# Mutating a minibinder against an MmcQ-like protein

The target, an MmcQ-like protein: MTPEKLRAFCLSFNAAVEDFPFNPETSVFKVLGKMFALTNLGARPLTVNLKCDPEDAVRLREEHEGLIIPGYHMNKRHWNTVTVDGQLPDRLVKELIEDSYDLVAAGLPRAERLRLDRA

The starting minibinder, 92 residues long: SDAIVDEVSKLKGEDAFDIGSFLIVDKAEKAAKEKDPKEKERLFESIVELIRIVYERIPPEDFKDFEAMKSSEFFDEESKKVVREAFEKVAQ

Predicted starting complex, target first:
């Protein structure tokens, strides 16, 4: 998966937007103000930080040692850093991105969740 | 002063942890490389303020995970020193 495809996939989700809250090199993908993916699209190797169910996060790190690791300087119970260099199947990377979006969207305040359902 | 610090002060729970921690790390890495003493001091005071804000907004059971950044293997030694000093200042 190329950086361009990664960016396009993150932006394909309902109400997803790209923001640069920390620095110009770090893309943050948000749904209604909540971050679900963080990446430097110019960095090599390409990685993406994704929110994950805590039990799944541990399992994924064990199954994919060195390719899925505890989130870089984020709450390690809830975030993984996923390597996007072709070693992981694209369908797995997309699934993890979708899972992150779904987790973040499910955690939105009730009013925001209703707005998302209508979008 | 720092609009990003003000934005973190409005966050709660997991968001305060996640966004606050990333901001602390980003500012600590910048402070470690900063050559201007006044800018370095400004970054340091922002880090101290962010640590206080995060502590106020996360439950006590998350304190240990939050404090683990002091010994993170992802930091260089200069950045770790900045973070440890900032946590020490908050603890006073």
């Amino acid at each position: 998966m190329t950086p361009e495809k990664l960016r396009a996939f993150c932006l394909s989700f309902n109400a997803a937007v790209e923001d640069f809250p920390f620095n110009p090199e770090t893309s943050v993908f948000k749904v209604l103000g909540k971050m679900f993916a963080l990446t430097n699209l110019g960095a090599r190797p390409l990685t993406v930080n994704l929110k994950c169910d805590p039990e799944d996060a541990v399992r994924l790190r064990e199954e994919h040692e060195g390719l899925i690791i505890p989130g870089y300087h984020m709450n390690k119970r809830h975030w993984n850093t996923v390597t996007v260099d072709g070693q992981l199947p694209d369908r797995l990377v997309k699934e993890l991105i979708e899972d992150s979006y779904d987790l973040v969207a499910a955690g939105l305040p009730r009013a925001e969740r209703l707005r998302l359902d209508r979008a | 002063s720092d609009a990003i610090v003000d934005e973190v002060s409005k966050l709660k729970g997991e968001d305060a942890f996640d966004i606050g921690s990333f901001l602390i790390v980003d500012k600590a890495e910048k402070a470690a490389k900063e050559k201007d003493p006044k800018e370095k001091e400004r970054l340091f005071e922002s880090i101290v303020e962010l640590i206080r804000i995060v502590y106020e907004r996360i439950p006590p059971e998350d304190f240990k995970d939050f404090e683990a950044m002091k010994s993170s293997e992802f930091f260089d030694e200069e950045s770790k020193k900045v973070v440890r000093e900032a946590f020490e200042k908050v603890a006073q």

## The site

The site combined strand residues of the target, including Lys34, Leu38, Lys51 and Trp79, with loops around its Phe22 and His73. The binder's helix 2 supplied most of the starting contacts, while helix 4 met target Arg77 and a loop lay against target Tyr72 and His73. Both chains have a Phe22.

All structures and binding outcomes here came from prediction, and none was measured. Each step mutated the incumbent, the best design so far, and was judged against it.

## Step 1: F74D

Phe74, in the binder's loop, rested against target Ile69, Tyr72 and His73. With aspartate there, the design ranked higher and became the incumbent. Asp74 still touched target Tyr72, hydrogen-bonded to the His73 backbone and formed a salt bridge with Lys76. Elsewhere, binder Phe22 reached target Met74, and binder Glu29 hydrogen-bonded to target His73. This patch seemed to prefer polar partners to a hydrophobic ring.

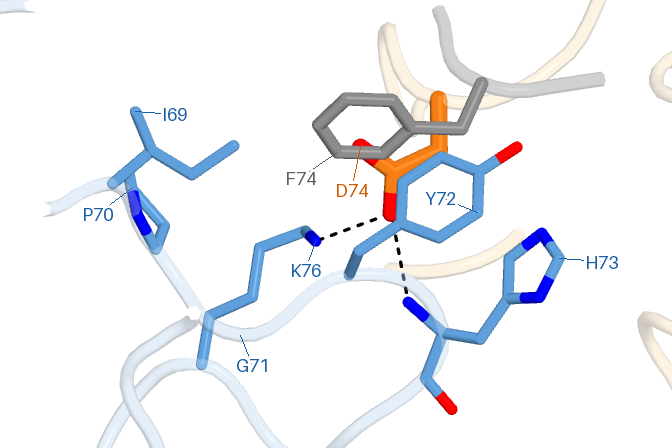
F74D beside target Tyr72, His73 and Lys76, with the old side chain gray, the new one orange and target residues blue. Only one of the repeated predictions is pictured each time, with dashes for its possible hydrogen bonds; the description keeps to bonds found in a majority of the models.

## Step 2: I19W

On helix 2, binder Ile19 touched target Phe22. Computed binding went up with tryptophan, and the mutation was kept. The indole spread across target Pro21, Phe22, Lys30 and Met35. The broader contact may have helped, as may removing a beta-branched residue, which fits a helix less comfortably.

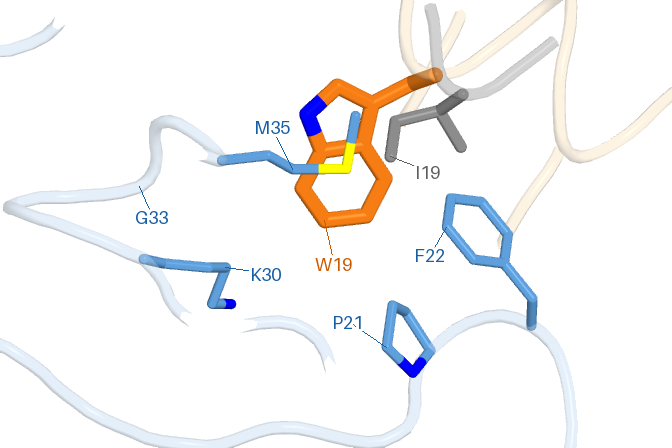
I19W with target Pro21, Phe22, Lys30 and Met35.

## Step 3: W19P

Proline replaced binder Trp19 and its contacts with target Pro21, Phe22, Lys30 and Met35. The variant ranked far lower, so tryptophan stayed. The complex could not be modelled reliably. Proline lacks the amide hydrogen needed within a helix, and probably distorted the binder's main contact segment.

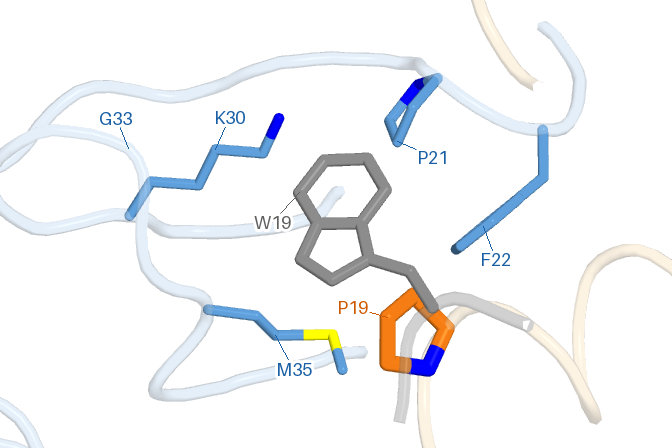
W19P with target Pro21, Phe22, Lys30 and Met35.

## Step 4: F17S

Binder Phe17, on helix 2, lay against target Asn75. Serine reduced predicted binding and was dropped. Its short side chain hardly reached Asn75, suggesting that the ring provided useful coverage even of a polar residue.

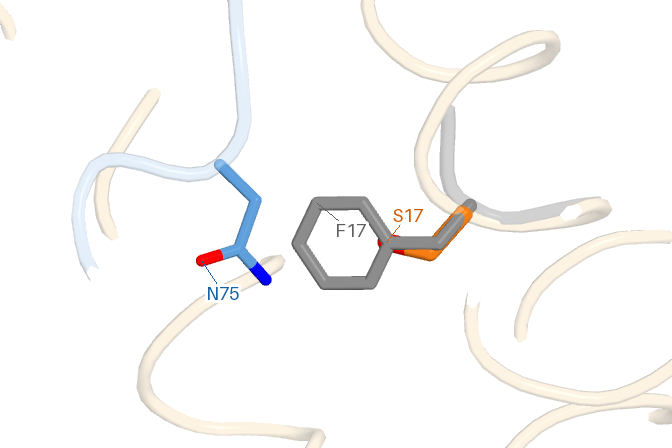
F17S next to target Asn75.

## Step 5: D15M

This mutation put methionine in place of binder Asp15, a helix 2 residue salt-bridged to target Lys34. It came out behind in the prediction. Met15 still lay along the lysine but could not pair with its charge, a loss that apparently outweighed added contact between binder Asp74 and target His73.

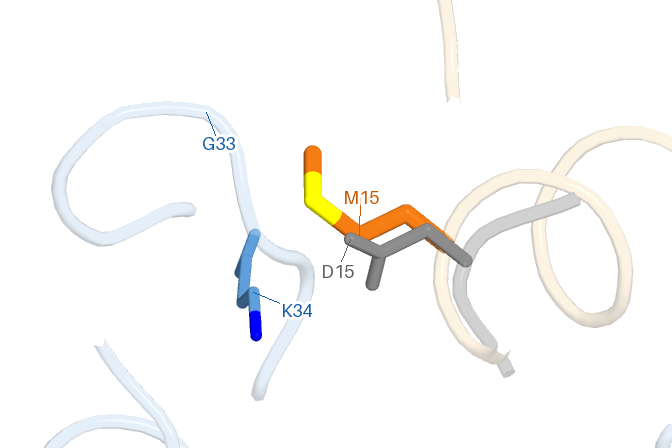
D15M beside target Gly33 and Lys34.

## Step 6: D65P

On helix 4, binder Asp65 leaned against target Arg77 and formed a salt bridge with it. Computed binding went down with proline, and aspartate remained. Pro65 made no lasting contact with the target. The missing charge pair, a disturbed helix or both could have been responsible.

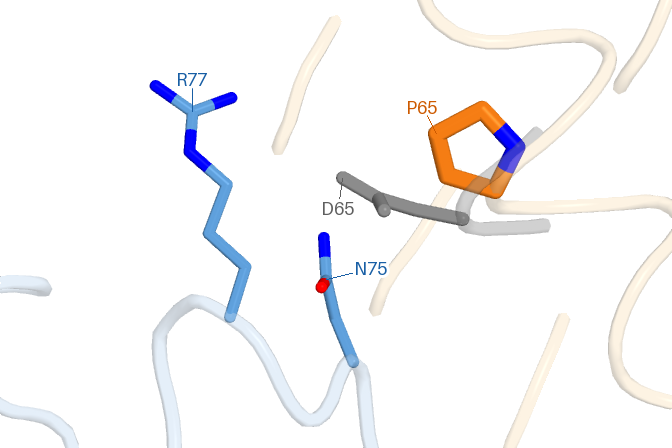
D65P with target Asn75 and Arg77.

## Step 7: W19A

Binder Trp19, spanning target Pro21, Phe22, Lys30 and Met35, was cut back to alanine. This design came out ahead in the prediction and took over as incumbent. Ala19 touched only target Phe22, but other contacts appeared: binder Asp18 met target Met74, binder Phe22 made a backbone-to-backbone hydrogen bond with target His73, and binder Glu29 hydrogen-bonded to target Tyr72. Small, helix-favoring alanine may have let the whole helix seat better than either isoleucine or tryptophan did.

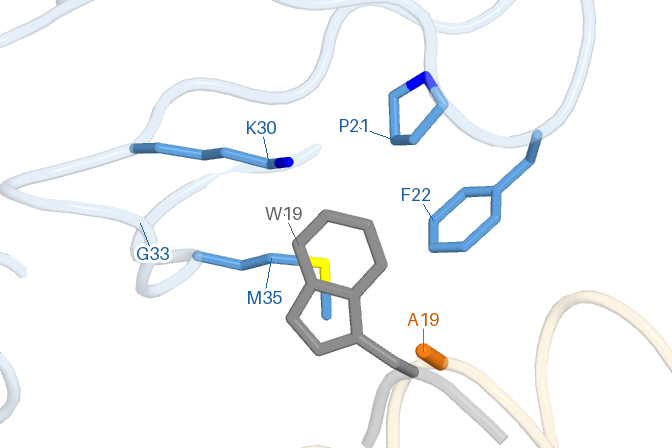
W19A with target Pro21, Phe22, Lys30 and Met35.

## Step 8: F22Y

Binder Phe22, on helix 2, nestled among target Phe22, Thr26, Leu38 and His73. Tyrosine left predicted binding about the same, and the incumbent stood. Tyr22 retained most of those contacts and the backbone bond, while hydrogen-bonding to target Thr26. That bond perhaps only repaid the cost of taking a hydroxyl out of water.

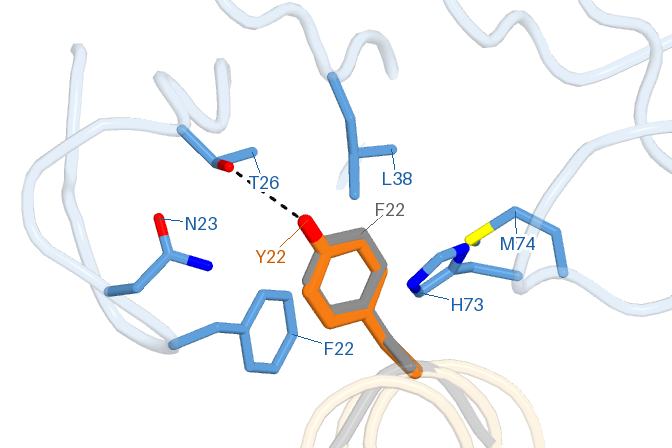
Binder F22Y among target Phe22, Thr26, Leu38 and His73.

## Step 9: F17N

Binder Phe17, still covering target Asn75, was changed to asparagine. The design ranked lower and was set aside. Asn17 only grazed Asn75, while binder Asp18 traded its contact with target Met74 for a salt bridge to Lys51. As with serine, a small polar group seemed a poor substitute for the broad ring.

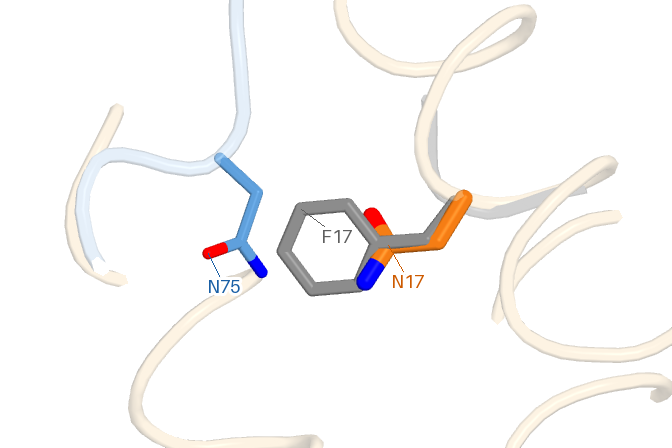
F17N next to target Asn75.

## Step 10: D26Q

Binder Asp26, on helix 2, hydrogen-bonded to target Asn23. The glutamine variant ranked about level and was not adopted. Gln26 lost the bond and merely brushed target Phe22 and Asn23, so that bond probably contributed little.

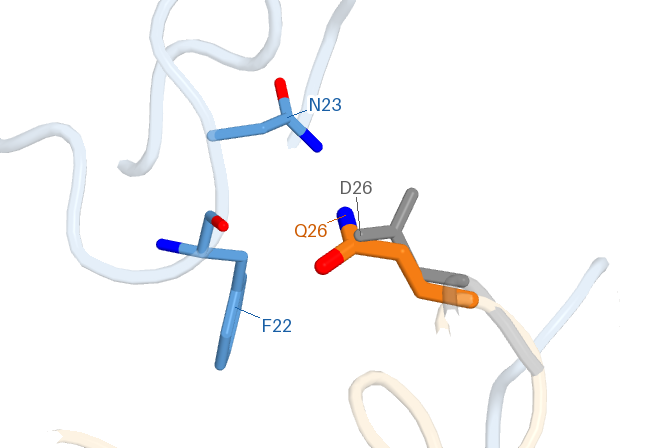
D26Q near target Phe22 and Asn23.

## Step 11: V25G

Glycine replaced binder Val25, which sat on helix 2 against target His73. Predicted binding improved greatly, giving a new incumbent. Gly25 itself scarcely met the histidine, but other binder residues closed in: Ser21 hydrogen-bonded to its backbone, Glu29 settled against it, and Asp74 gained a hydrogen bond to it. Glycine usually costs helix stability, so the likely explanation is that valine had kept His73 from these partners.

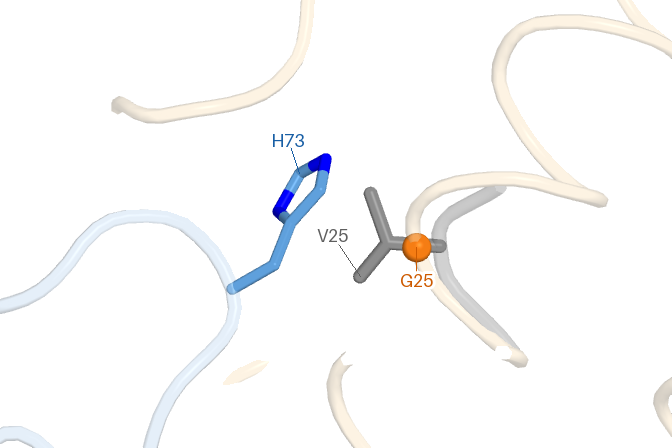
V25G beside target His73.

## Step 12: E29H

Further along helix 2, binder Glu29 hydrogen-bonded to target Tyr72 and His73 and rested against the latter. Computed binding was essentially unchanged with histidine, so glutamate stayed. His29 reproduced those interactions, although binder Asp15 lost its packing against target Lys34. Hydrogen bonding appeared to matter more here than negative charge.

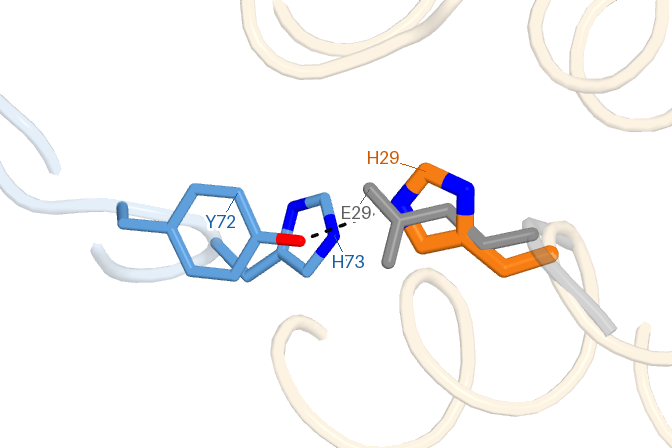
E29H with target Tyr72 and His73.

## Step 13: D26G

This mutation removed the side chain of binder Asp26, the partner of target Asn23. The ranking hardly moved, and the incumbent was retained. Gly26 made only glancing contact with target His73, and binder Phe22 no longer pressed against that histidine. Together with D26Q, this suggested a tolerant position.

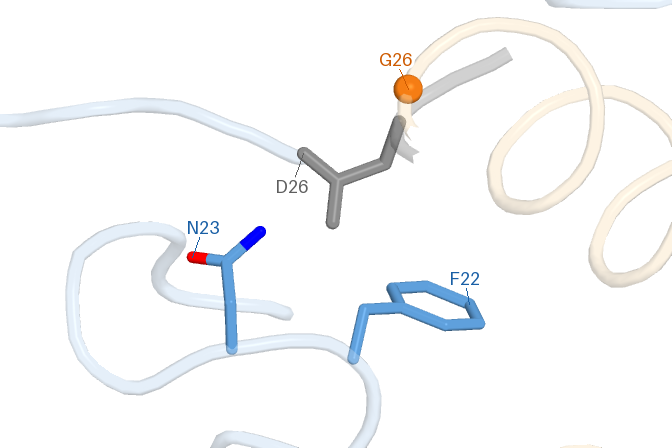
D26G near target Phe22 and Asn23.

## Step 14: F22M

Binder Phe22 now contacted target Phe22, Thr26, Leu38, His73 and Met74. Methionine came out behind in the prediction. It kept the backbone bond to target His73 but lay against only Phe22 and Met74, and binder Asp26 lost its bond to target Asn23. A narrow, flexible chain probably filled this pocket less well than either aromatic ring.

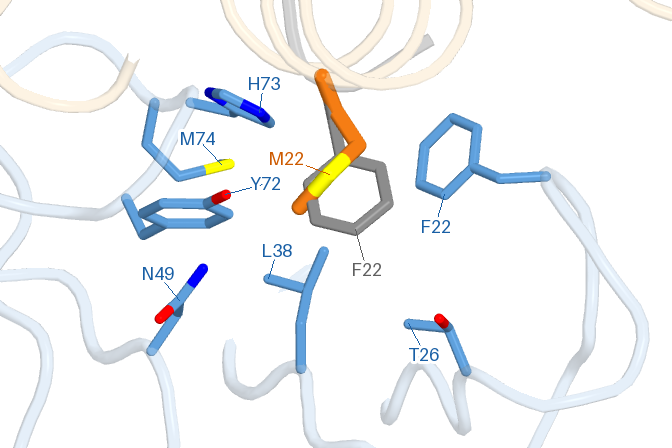
Binder F22M among target Phe22, Thr26, Leu38, His73 and Met74.

## Step 15: A19V

Binder Ala19, touching target Phe22, was enlarged to valine. Computed binding went down, leaving alanine in place. Val19 additionally reached target Met35, but binder Asp15 lost its packing against target Lys34, and binder Asp26 its bond to target Asn23. Valine is beta-branched like isoleucine, so suitability for a helix may explain this position better than size alone.

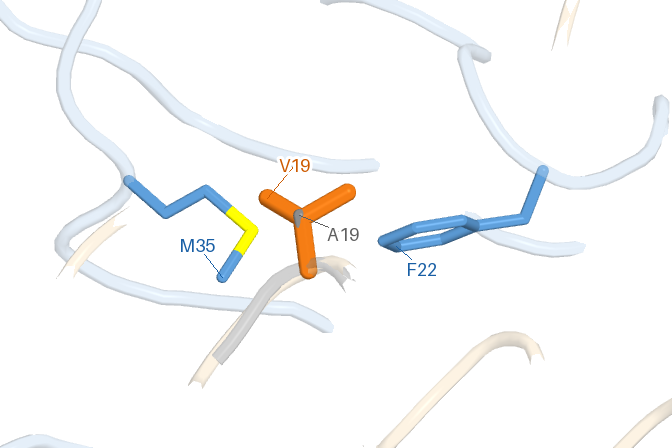
A19V beside target Phe22 and Met35.

## Step 16: D74Y

Binder Asp74 touched target Tyr72, hydrogen-bonded to His73 and paired with Lys76. Substituting tyrosine reduced predicted binding, and the mutation was discarded. Tyr74 lay against target Ile69, Pro70 and Tyr72 and bonded to the Pro70 backbone, giving up His73 and Lys76. Like the original phenylalanine, it apparently could not match the carboxylate's polar interactions.

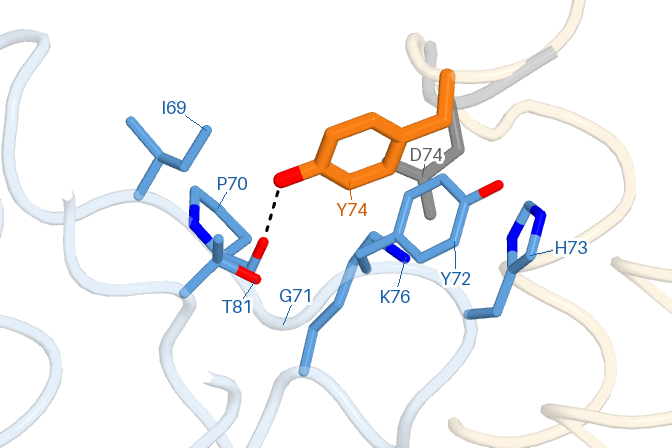
D74Y with target Ile69, Pro70, Tyr72, His73 and Lys76.

## The resulting design: I19A+V25G+F74D

The best design overall: SDAIVDEVSKLKGEDAFDAGSFLIGDKAEKAAKEKDPKEKERLFESIVELIRIVYERIPPEDFKDFEAMKSSEDFDEESKKVVREAFEKVAQ

It ranked far higher than the start, and its interface was predicted with confidence.

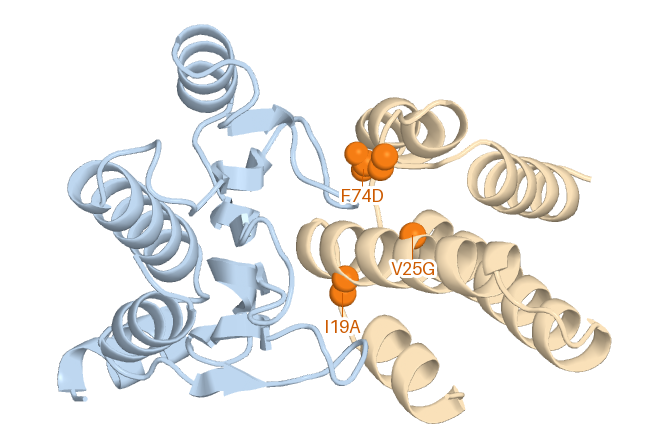
The final complex, with the target pale blue, the binder pale orange and side chains that differ from the start as orange spheres.

## What this target wants

The predictions favored a binder whose helix 2 sat closely against the target's His73 loop. They preferred an aromatic ring at binder position 22, facing target Phe22 and Leu38, and phenylalanine at 17, over target Asn75. Nearby, small residues did best: alanine at 19 and especially glycine at 25, which seemed to let binder Ser21, Glu29 and Asp74 gather around target His73.

Aspartates were favored at binder positions 15, 65 and 74, opposite target Lys34, Arg77 and Lys76 respectively. Position 26 tolerated both substitutions, and 29 accepted another hydrogen-bonding residue. Binder Glu14, Asp18, Ser21, Leu23 and Phe75 also made contacts but were never varied.

The predictions disfavored proline in the contacting helices, valine at 19 or 25, isoleucine at 19, loss of the rings at 17 and 22, and uncharged replacements for the salt-bridging aspartates. A side chain that touched more of the target did not necessarily rank higher, so each mutation is best read together with its effects on neighboring residues.